The target was methionyl-tRNA formyltransferase from an uncultured Ruminococcus species.

Target sequence, possibly a single domain: MLDDSLKPIKQNYDESCYSPMLTKALCPIDFTKTIDEVHNKIRGLSPWPTATAVLGGKKVKLHSSEKTELKGGAPGEITVSHGEMLVACKDGKLLKILELQPEGKKRMSAEAFLLGA

Starting antibody Fv, numbered sequentially along each chain: VH: QVQLQQSGPGLVKPSQTLSLTCGISGDSINTFLASWNWLRQSPSRGLEWLGRTLYLTSWQNDYAVSMKSRITINPDTSRNQFSLQLNSVTPEDTAVYYCARVSYDFGSDDLELEAVWGRGTLVTVSS VL: QSVLTQPPSASGTPGQRVTISCSGSSSNIGRKPVNWYQQVPGKPPKLLIYYDNNRPSGVSDRFSGSKSGTSASLAISGLQSEDEADYYCEAAGFGQSLFVFGGGTKLTVL

The two are predicted to dock like this:
């Protein structure tokens, strides 16, 4: 039997985070993707429903990012350089997070979030 | 309430290594996004930030450019403390040394910045 | 990288408003948040203002911060004798120095 066009497609479930029914639950960023894929997902989910990540056990919204040519780290690892938040993606390239928002708090620059000082 | 207890010798000879320790009570050193800083203050140089260690997914160290070749800051999770080592000291390194914790209060509505300083340790570098 | 410039001293009488300036550059104050610290003699610095104009809990609303261009300002209204202290501005530095401090301002209450 070949009912390929009518089957529920679960393979693209993470791309369905634009769906009105489960949008927030489906927008976590997977840093095991390439820098282009991650950046485009953050951009495509802005301003709503907004990409999410977990940092130190705290859920944060990722509002904007910028691709860099810098390399280093395993996917998901964060490097802090000159107050900037850099997150490694699949291809070893570092994505700069520009603005983020801790759950229940004000939107802020990643520099402010990381300076702590 | 977080408190910081500094310890270490107050007299160090030129060319030796200055070593200080900052003990932490009321918090864990591996608290997310807590910044553990060393600073110093002298009449000739004023207040200077020396460096910090910060935990996110791994320990991140940042050092002042002027200190980068001589300084090491190490967290010690088993003793709940962090240390300063400054190599090859000269009399210009004579100062009151401070440790400081800087963090956000994630319990506050406004994500308030908190800063707690140790009492300071006078270190004299002299023959 | 740059040095933050503060006047070495300031003075006022009780009840007056005093401002303390902090001059920097486009690479620090112009792009980075500014903090202010109060240091009473014999004690470590205490955070007074963070990120240009925010007060931590426990800091009197007589203290306010502002920033314009490459300059920051701390204002103290209703001056009191207990405000006599050294005041330092701080901003993120350019390059590999994460933070720099101003030279400090000694405030005298007359």
């Amino acid at each position: 039997m070949l009912d390929d066009s009518l089957k529920p497609i679960k393979q693209n479930y993470d791309e369905s985070c634009y769906s009105p029914m489960l949008t927030k639950a489906l927008c976590p960023i997977d840093f095991t993707k390439t820098i282009d894929e991650v950046h485009n997902k953050i951009r495509g989910l802005s301003p709503w429903p907004t990409a999410t990540a977990v940092l130190g056990g705290k859920k944060v919204k990722l509002h904007s990012s910028e691709k860099t040519e810098l390399k280093g780290g395993a996917p998901g690892e964060i490097t802090v350089s000159h107050g900037e938040m850099l997150v490694a993606c699949k291809d070893g390239k570092l994505l700069k997070i520009l603005e983020l928002q801790p759950e229940g708090k004000k939107r802020m620059s990643a520099e402010a979030f990381l300076l702590g000082a | 309430q977080v408190q910081l207890q500094q310890s270490g010798p107050g007299l160090v000879k030129p060319s030796q290594t200055l070593s200080l320790t900052c003990g932490i009570s009321g918090d864990s050193i591996n608290t997310f996004l807590a910044s553990w800083n060393w600073l110093r203050q002298s009449p000739s140089r004023g207040l200077e930030w020396l460096g910090r260690t910060l935990y996110l997914t791994s320990w991140q160290n940042d050092y002042a450019v002027s200190m980068k070749s001589r300084i090491t800051i190490n967290p010690d999770t088993s003793r709940n403390q962090f240390s300063l080592q400054l190599n090859s000291v000269t009399p210009e390194d004579t100062a009151v040394y401070y440790c400081a914790r800087v963090s956000y209060d994630f319990g506050s509505d406004d994500l308030e910045l908190e800063a707690v300083w140790g009492r300071g340790t006078l270190v004299t570098v002299s023959s | 990288q740059s040095v933050l410039t503060q006047p070495p001293s300031a003075s006022g009488t009780p009840g007056q408003r005093v401002t303390i300036s902090c001059s920097g550059s486009s690479s620090n104050i112009g792009r980075k948040p500014v903090n202010w610290y109060q240091q009473v003699p014999g004690k470590p610095p205490k955070l007074l203002i963070y990120y240009d104009n925010n007060r931590p809990s426990g800091v009197s609303d007589r203290f306010s911060g502002s920033k314009s261009g490459t300059s920051a300002s701390l204002a103290i209204s209703g001056l009191q004798s207990e405000d006599e202290a050294d005041y330092y501005c701080e901003a993120a530095g350019f390059g590999q120095s994460l933070f720099v401090f101003g030279g400090g301002t000694k405030l005298t209450v007359l």

All structures and binding outcomes here were computed predictions, and none was tested by experiment.

## Step 1: Heavy-chain position 31

The edit was T to N at position 31, in heavy-chain CDR-H1. T31 had no stable contact with the target. With this edit, the binder was predicted to bind more loosely than the reference, at this point the starting design.

N31 made no stable contact either. Heavy-chain F32 and L33 picked up some packing, but heavy-chain F106 left target K58 and F113, and heavy-chain S108 lost its backbone hydrogen bond to target K105. The cost was probably indirect, through a disturbance of CDR-H3. T31 was kept.

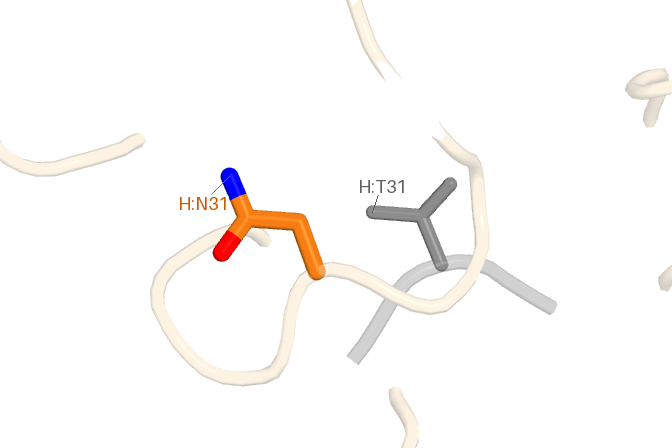
Heavy-chain T to N at position 31, with the old side chain gray and the new one orange; target residues, blue in the close-ups, are too distant to appear here. Each close-up shows one of several predicted models, with close polar atoms joined by dashes; the text counts only contacts that most of the models share.

## Step 2: Light-chain position 90

In light-chain CDR-L3, the edit was E to R at position 90. E90 had no lasting contact with the target. The predicted effect was that binding became neither stronger nor weaker.

R90 formed a hydrogen bond to the backbone of target L115, and the pose shifted. Heavy-chain F32 gained target V60 and P102, but both it and heavy-chain F106 lost target F113. The gains and losses may have cancelled, and the reference stayed unchanged.

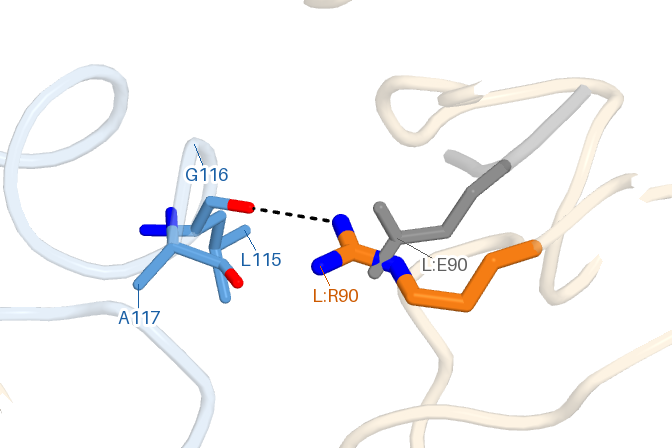
Light-chain E to R at position 90, with target L115, G116 and A117.

## Step 3: Heavy-chain position 54

This step changed L to Y at position 54, in heavy-chain CDR-H2. L54 only grazed target L114. With the edit, the modelled binder held the target far less firmly.

The variant could not be placed reliably on the target, so its contacts were unknown. One possibility was that the larger, rigid ring did not fit where leucine had. The edit was dropped.

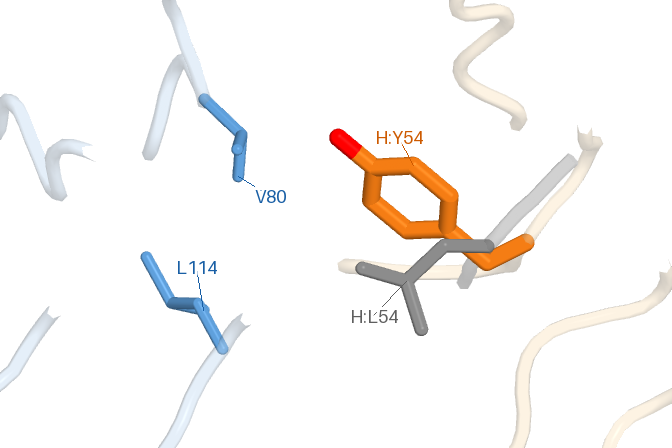
Heavy-chain L to Y at position 54, with the variant laid onto the earlier pose beside target V80 and L114.

## Step 4: Heavy-chain position 103

The edit was S to M at position 103, in heavy-chain CDR-H3. S103 shared a backbone-to-backbone hydrogen bond with target G116. Predicted affinity rose, and the variant became the reference.

M103 itself had no stable target contact. Instead, heavy-chain S35 hydrogen-bonded to the G116 backbone, while heavy-chain L54 and L56 gained packing on target V80 and T79, respectively. Heavy-chain R52 and Q60 lost their bonds to the backbones of target L114 and I78. Methionine may have helped indirectly, by letting CDR-H2 settle against the target's strand.

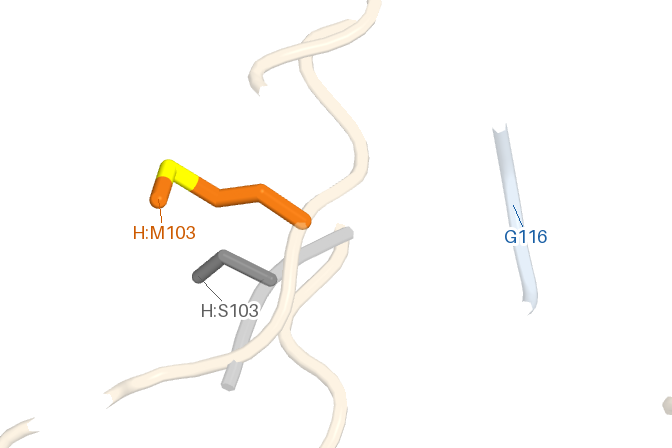
Heavy-chain S to M at position 103, with target G116.

## Step 5: Heavy-chain position 58

In heavy-chain CDR-H2, the edit was S to R at position 58. S58 lightly brushed target E77. The variant was predicted to bind much more loosely than the reference.

R58 packed against E77 and hydrogen-bonded to target T79. However, the heavy-chain contacts of S35 with target G116, L56 with T79 and Y104 with L115 disappeared. Arginine near glutamate looked attractive, but accommodating the long side chain probably disrupted more than it added. S58 stayed.

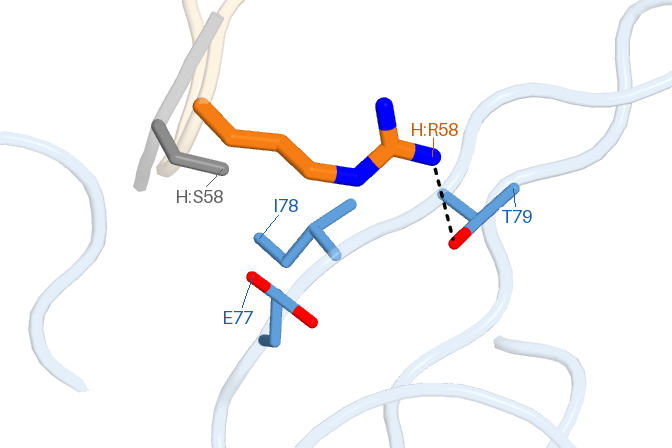
Heavy-chain S to R at position 58, with target E77, I78 and T79.

## Step 6: Heavy-chain position 104

This step changed Y to L at position 104, in heavy-chain CDR-H3. Y104 packed against target A112, F113 and L115 and hydrogen-bonded to the A112 backbone. The predicted effect was stronger binding, and the variant became the reference.

L104 retained packing on F113, while light-chain F99 lost contact with target G116. The contacts alone did not explain the gain. A smaller, nonpolar side chain may simply have fitted this hydrophobic helix more comfortably.

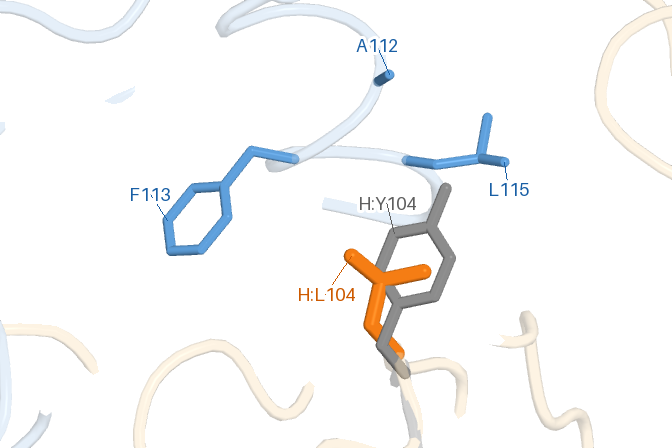
Heavy-chain Y to L at position 104, with target A112, F113 and L115.

## Step 7: Heavy-chain position 32

The edit was F to Y at position 32, in heavy-chain CDR-H1. F32 lay against target L55, G56, K58, I78 and F113. With tyrosine, the binder was predicted to hold the target far less firmly.

No dependable pose emerged. Tyrosine added only a hydroxyl, but this largely nonpolar site may have offered it neither room nor a hydrogen-bonding partner. F32 was kept.

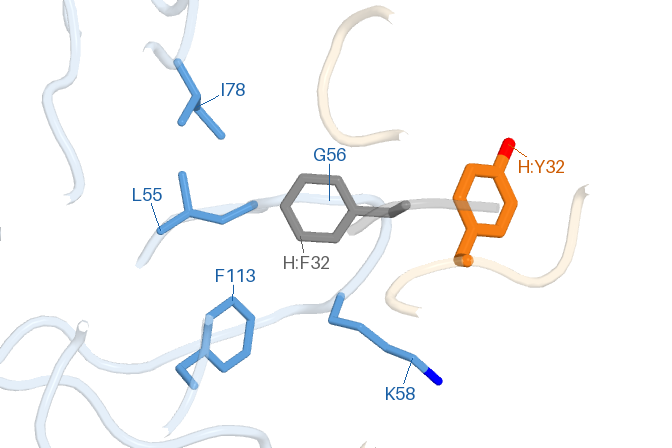
Heavy-chain F to Y at position 32, with target L55, G56, K58, I78 and F113.

## Step 8: Heavy-chain position 32

Here the edit was F to Q at position 32 of the heavy chain, replacing the ring that spanned target L55, G56, K58, I78 and F113. Computed affinity fell sharply.

Q32 packed only on G56 and hydrogen-bonded to the backbone of target G57. Some contacts appeared elsewhere, but heavy-chain S35, L54 and L56 lost those gained in step 4. A flexible, polar side chain apparently could not replace the ring's broad nonpolar surface. The reference stood.

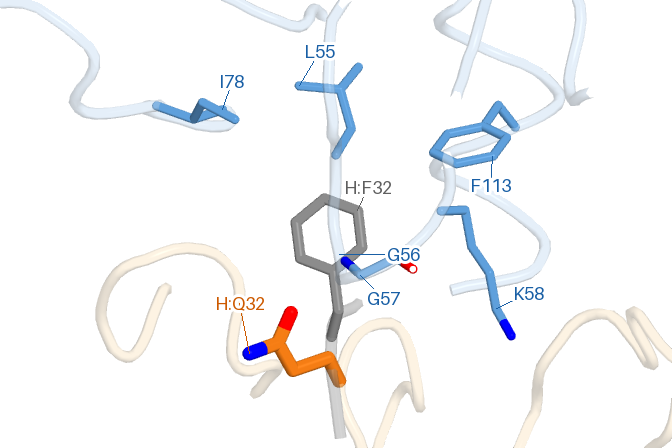
Heavy-chain F to Q at position 32, with target L55, G56, G57, K58, I78 and F113.

## Step 9: Heavy-chain position 57

In heavy-chain CDR-H2, the edit was T to Y at position 57. T57 packed against target E77 and I78 and hydrogen-bonded to the I78 backbone. The variant was expected to bind far more loosely.

Its position on the target was too uncertain to interpret. Threonine could hold a hydroxyl close against the strand, whereas tyrosine carried its own at the far end of a bulky ring, probably spoiling that fit. T57 remained.

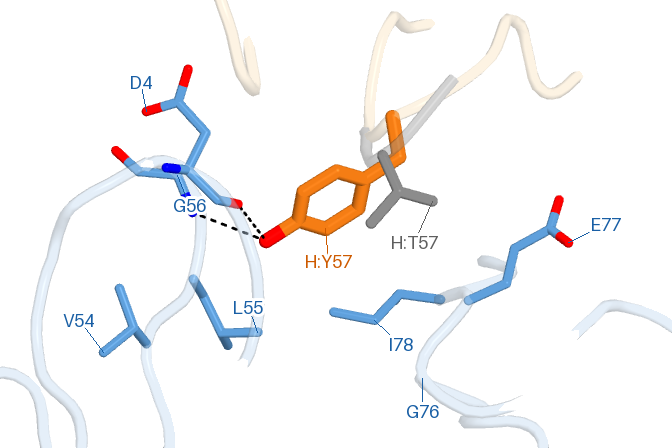
Heavy-chain T to Y at position 57, with nearby target residues including G76, E77 and I78.

## Step 10: Light-chain position 93

This step changed G to S at position 93, in light-chain CDR-L3. The backbone of G93 hydrogen-bonded to target H82. The computed effect was that binding grew stronger, and this variant became the reference.

S93 preserved the backbone bond, and light-chain F94 replaced light-chain L98 in packing against H82. Serine, being less flexible than glycine, may have steadied the loop in a shape that presented F94 to the histidine.

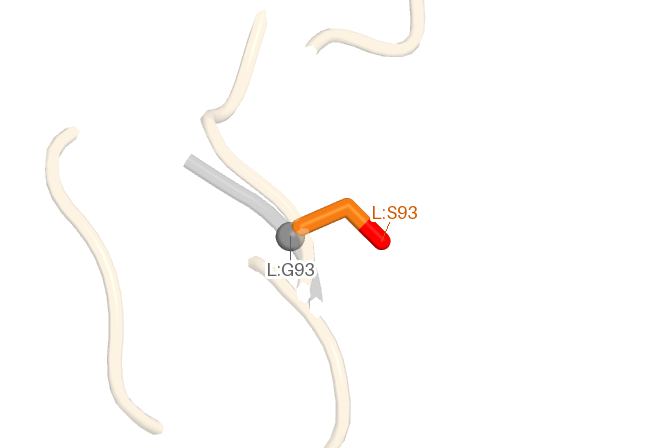
Light-chain G to S at position 93, with no target residue near enough to be drawn.

## Step 11: Heavy-chain position 60

The edit was Q to H at position 60, in heavy-chain CDR-H2. Q60 hydrogen-bonded to the backbone of target V80. With histidine, the modelled binder held the target much less firmly.

No trustworthy arrangement of the complex was found. Histidine could also form hydrogen bonds, but its rigid ring may have lacked the reach and orientation of glutamine's amide. Q60 was retained.

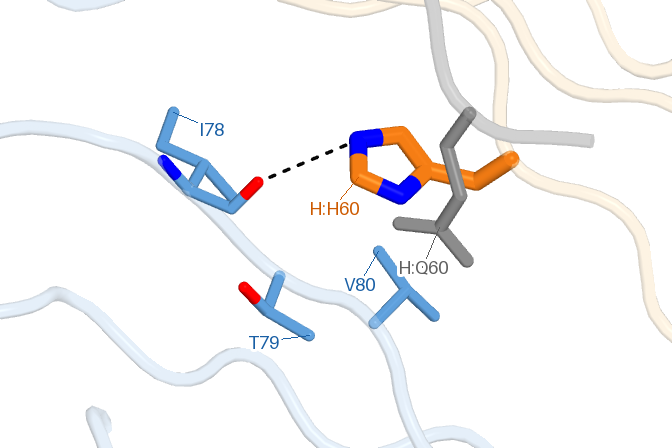
Heavy-chain Q to H at position 60, with target I78, T79 and V80.

## Step 12: Heavy-chain position 32

The edit was F to L at position 32 of the heavy chain, where F32 still covered target L55, G56, K58, I78 and F113. Predicted affinity dropped steeply.

The variant had no reliable pose and was set aside. Leucine was nonpolar but smaller and branched. Together with the tyrosine and glutamine results, this suggested that the site needed phenylalanine's size and flat shape as well as its hydrophobicity.

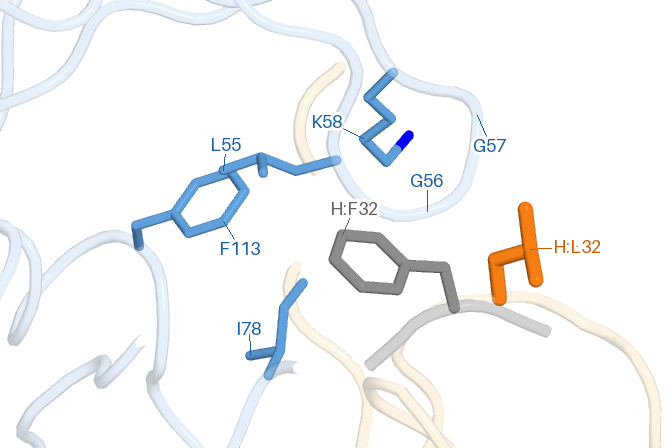
Heavy-chain F to L at position 32, with the variant laid onto the earlier pose among target L55, G56, G57, K58, I78 and F113.

## Step 13: Light-chain position 90

The light-chain edit E to R at position 90 was tried again, on the updated reference. E90 still had no stable target contact. This time the variant was predicted to bind more loosely.

R90 merely grazed target A117, and the pose shifted again. Heavy-chain L33 gained target L55 and K58, but heavy-chain F32 lost L55, G56 and I78. In both backgrounds, arginine appeared to move the binder at the expense of existing packing, and here the compensation seemed insufficient. E90 stayed.

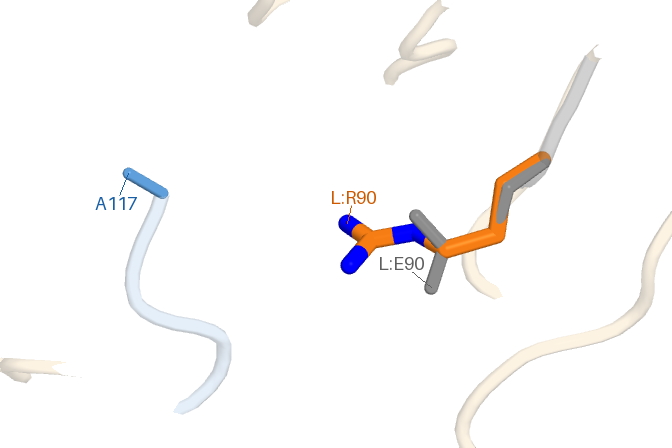
Light-chain E to R at position 90, with the old binder laid onto the new pose beside target A117.

## Step 14: Heavy-chain position 54

This step repeated the heavy-chain edit L to Y at position 54. L54 now packed against target V80 and A117. The predicted effect was far weaker binding.

As in step 3, the complex could not be modelled with confidence. Tyrosine fared badly whether leucine had touched the target lightly or packed against it, which suggested limited room at this position. The edit was discarded.

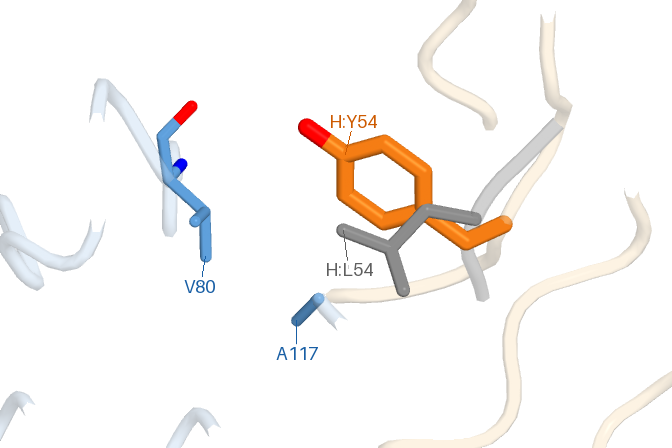
Heavy-chain L to Y at position 54, with the variant laid onto the earlier pose beside target V80 and A117.

## The final design and what the predictions favored

The best design was the reference from step 10. It carried S to M at position 103 and Y to L at position 104 in the heavy chain, and G to S at position 93 in the light chain. It was predicted to bind far better than the starting design, with a confidently modelled interface.

Final sequence: VH: QVQLQQSGPGLVKPSQTLSLTCGISGDSINTFLASWNWLRQSPSRGLEWLGRTLYLTSWQNDYAVSMKSRITINPDTSRNQFSLQLNSVTPEDTAVYYCARVMLDFGSDDLELEAVWGRGTLVTVSS VL: QSVLTQPPSASGTPGQRVTISCSGSSSNIGRKPVNWYQQVPGKPPKLLIYYDNNRPSGVSDRFSGSKSGTSASLAISGLQSEDEADYYCEAASFGQSLFVFGGGTKLTVL

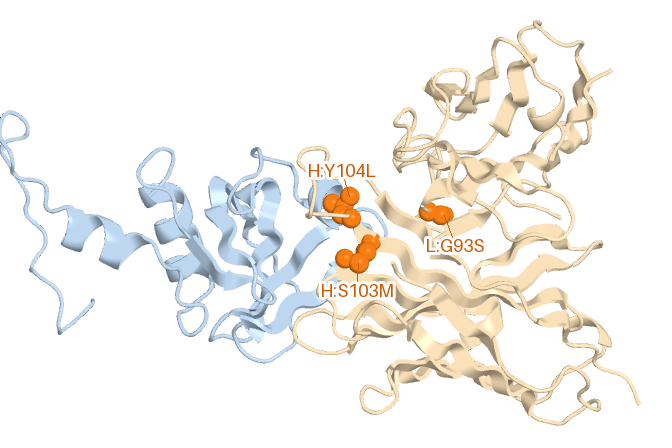
The whole final complex, with the target pale blue, the binder pale orange and the side chains that differ from the start as orange spheres.

The predictions favored nonpolar cover for target F113 and L115. Heavy-chain F32 linked F113 to the patch around target L55 and I78, and none of its tested replacements was tolerated. Heavy-chain L33, L104 and F106 also packed on F113, with leucine preferred over tyrosine at 104. Heavy-chain L104 and L113 and light-chain P33, Y50 and Y51 surrounded L115.

Along the target strand from E77 to V80, the models favored leucines at heavy-chain 54 and 56 for packing, a small residue at 58, and T57 and Q60 for hydrogen bonds to the target backbone. Other polar contacts, not tested by edits, included light-chain K32 in a salt bridge with target E111 and the backbones of heavy-chain F106 and S108 bonded to target K105. Methionine at heavy-chain 103 and serine at light-chain 93 were favored, probably for how they positioned other residues.

The changes to avoid, according to the predictions, were tyrosine, glutamine or leucine at heavy-chain 32, and bulkier or ring-shaped replacements at heavy-chain 54, 57, 58 and 60. Asparagine at heavy-chain 31 was also unfavorable, and arginine at light-chain 90 was at best neutral. A new hydrogen bond brought no predicted benefit when established packing was lost along with it.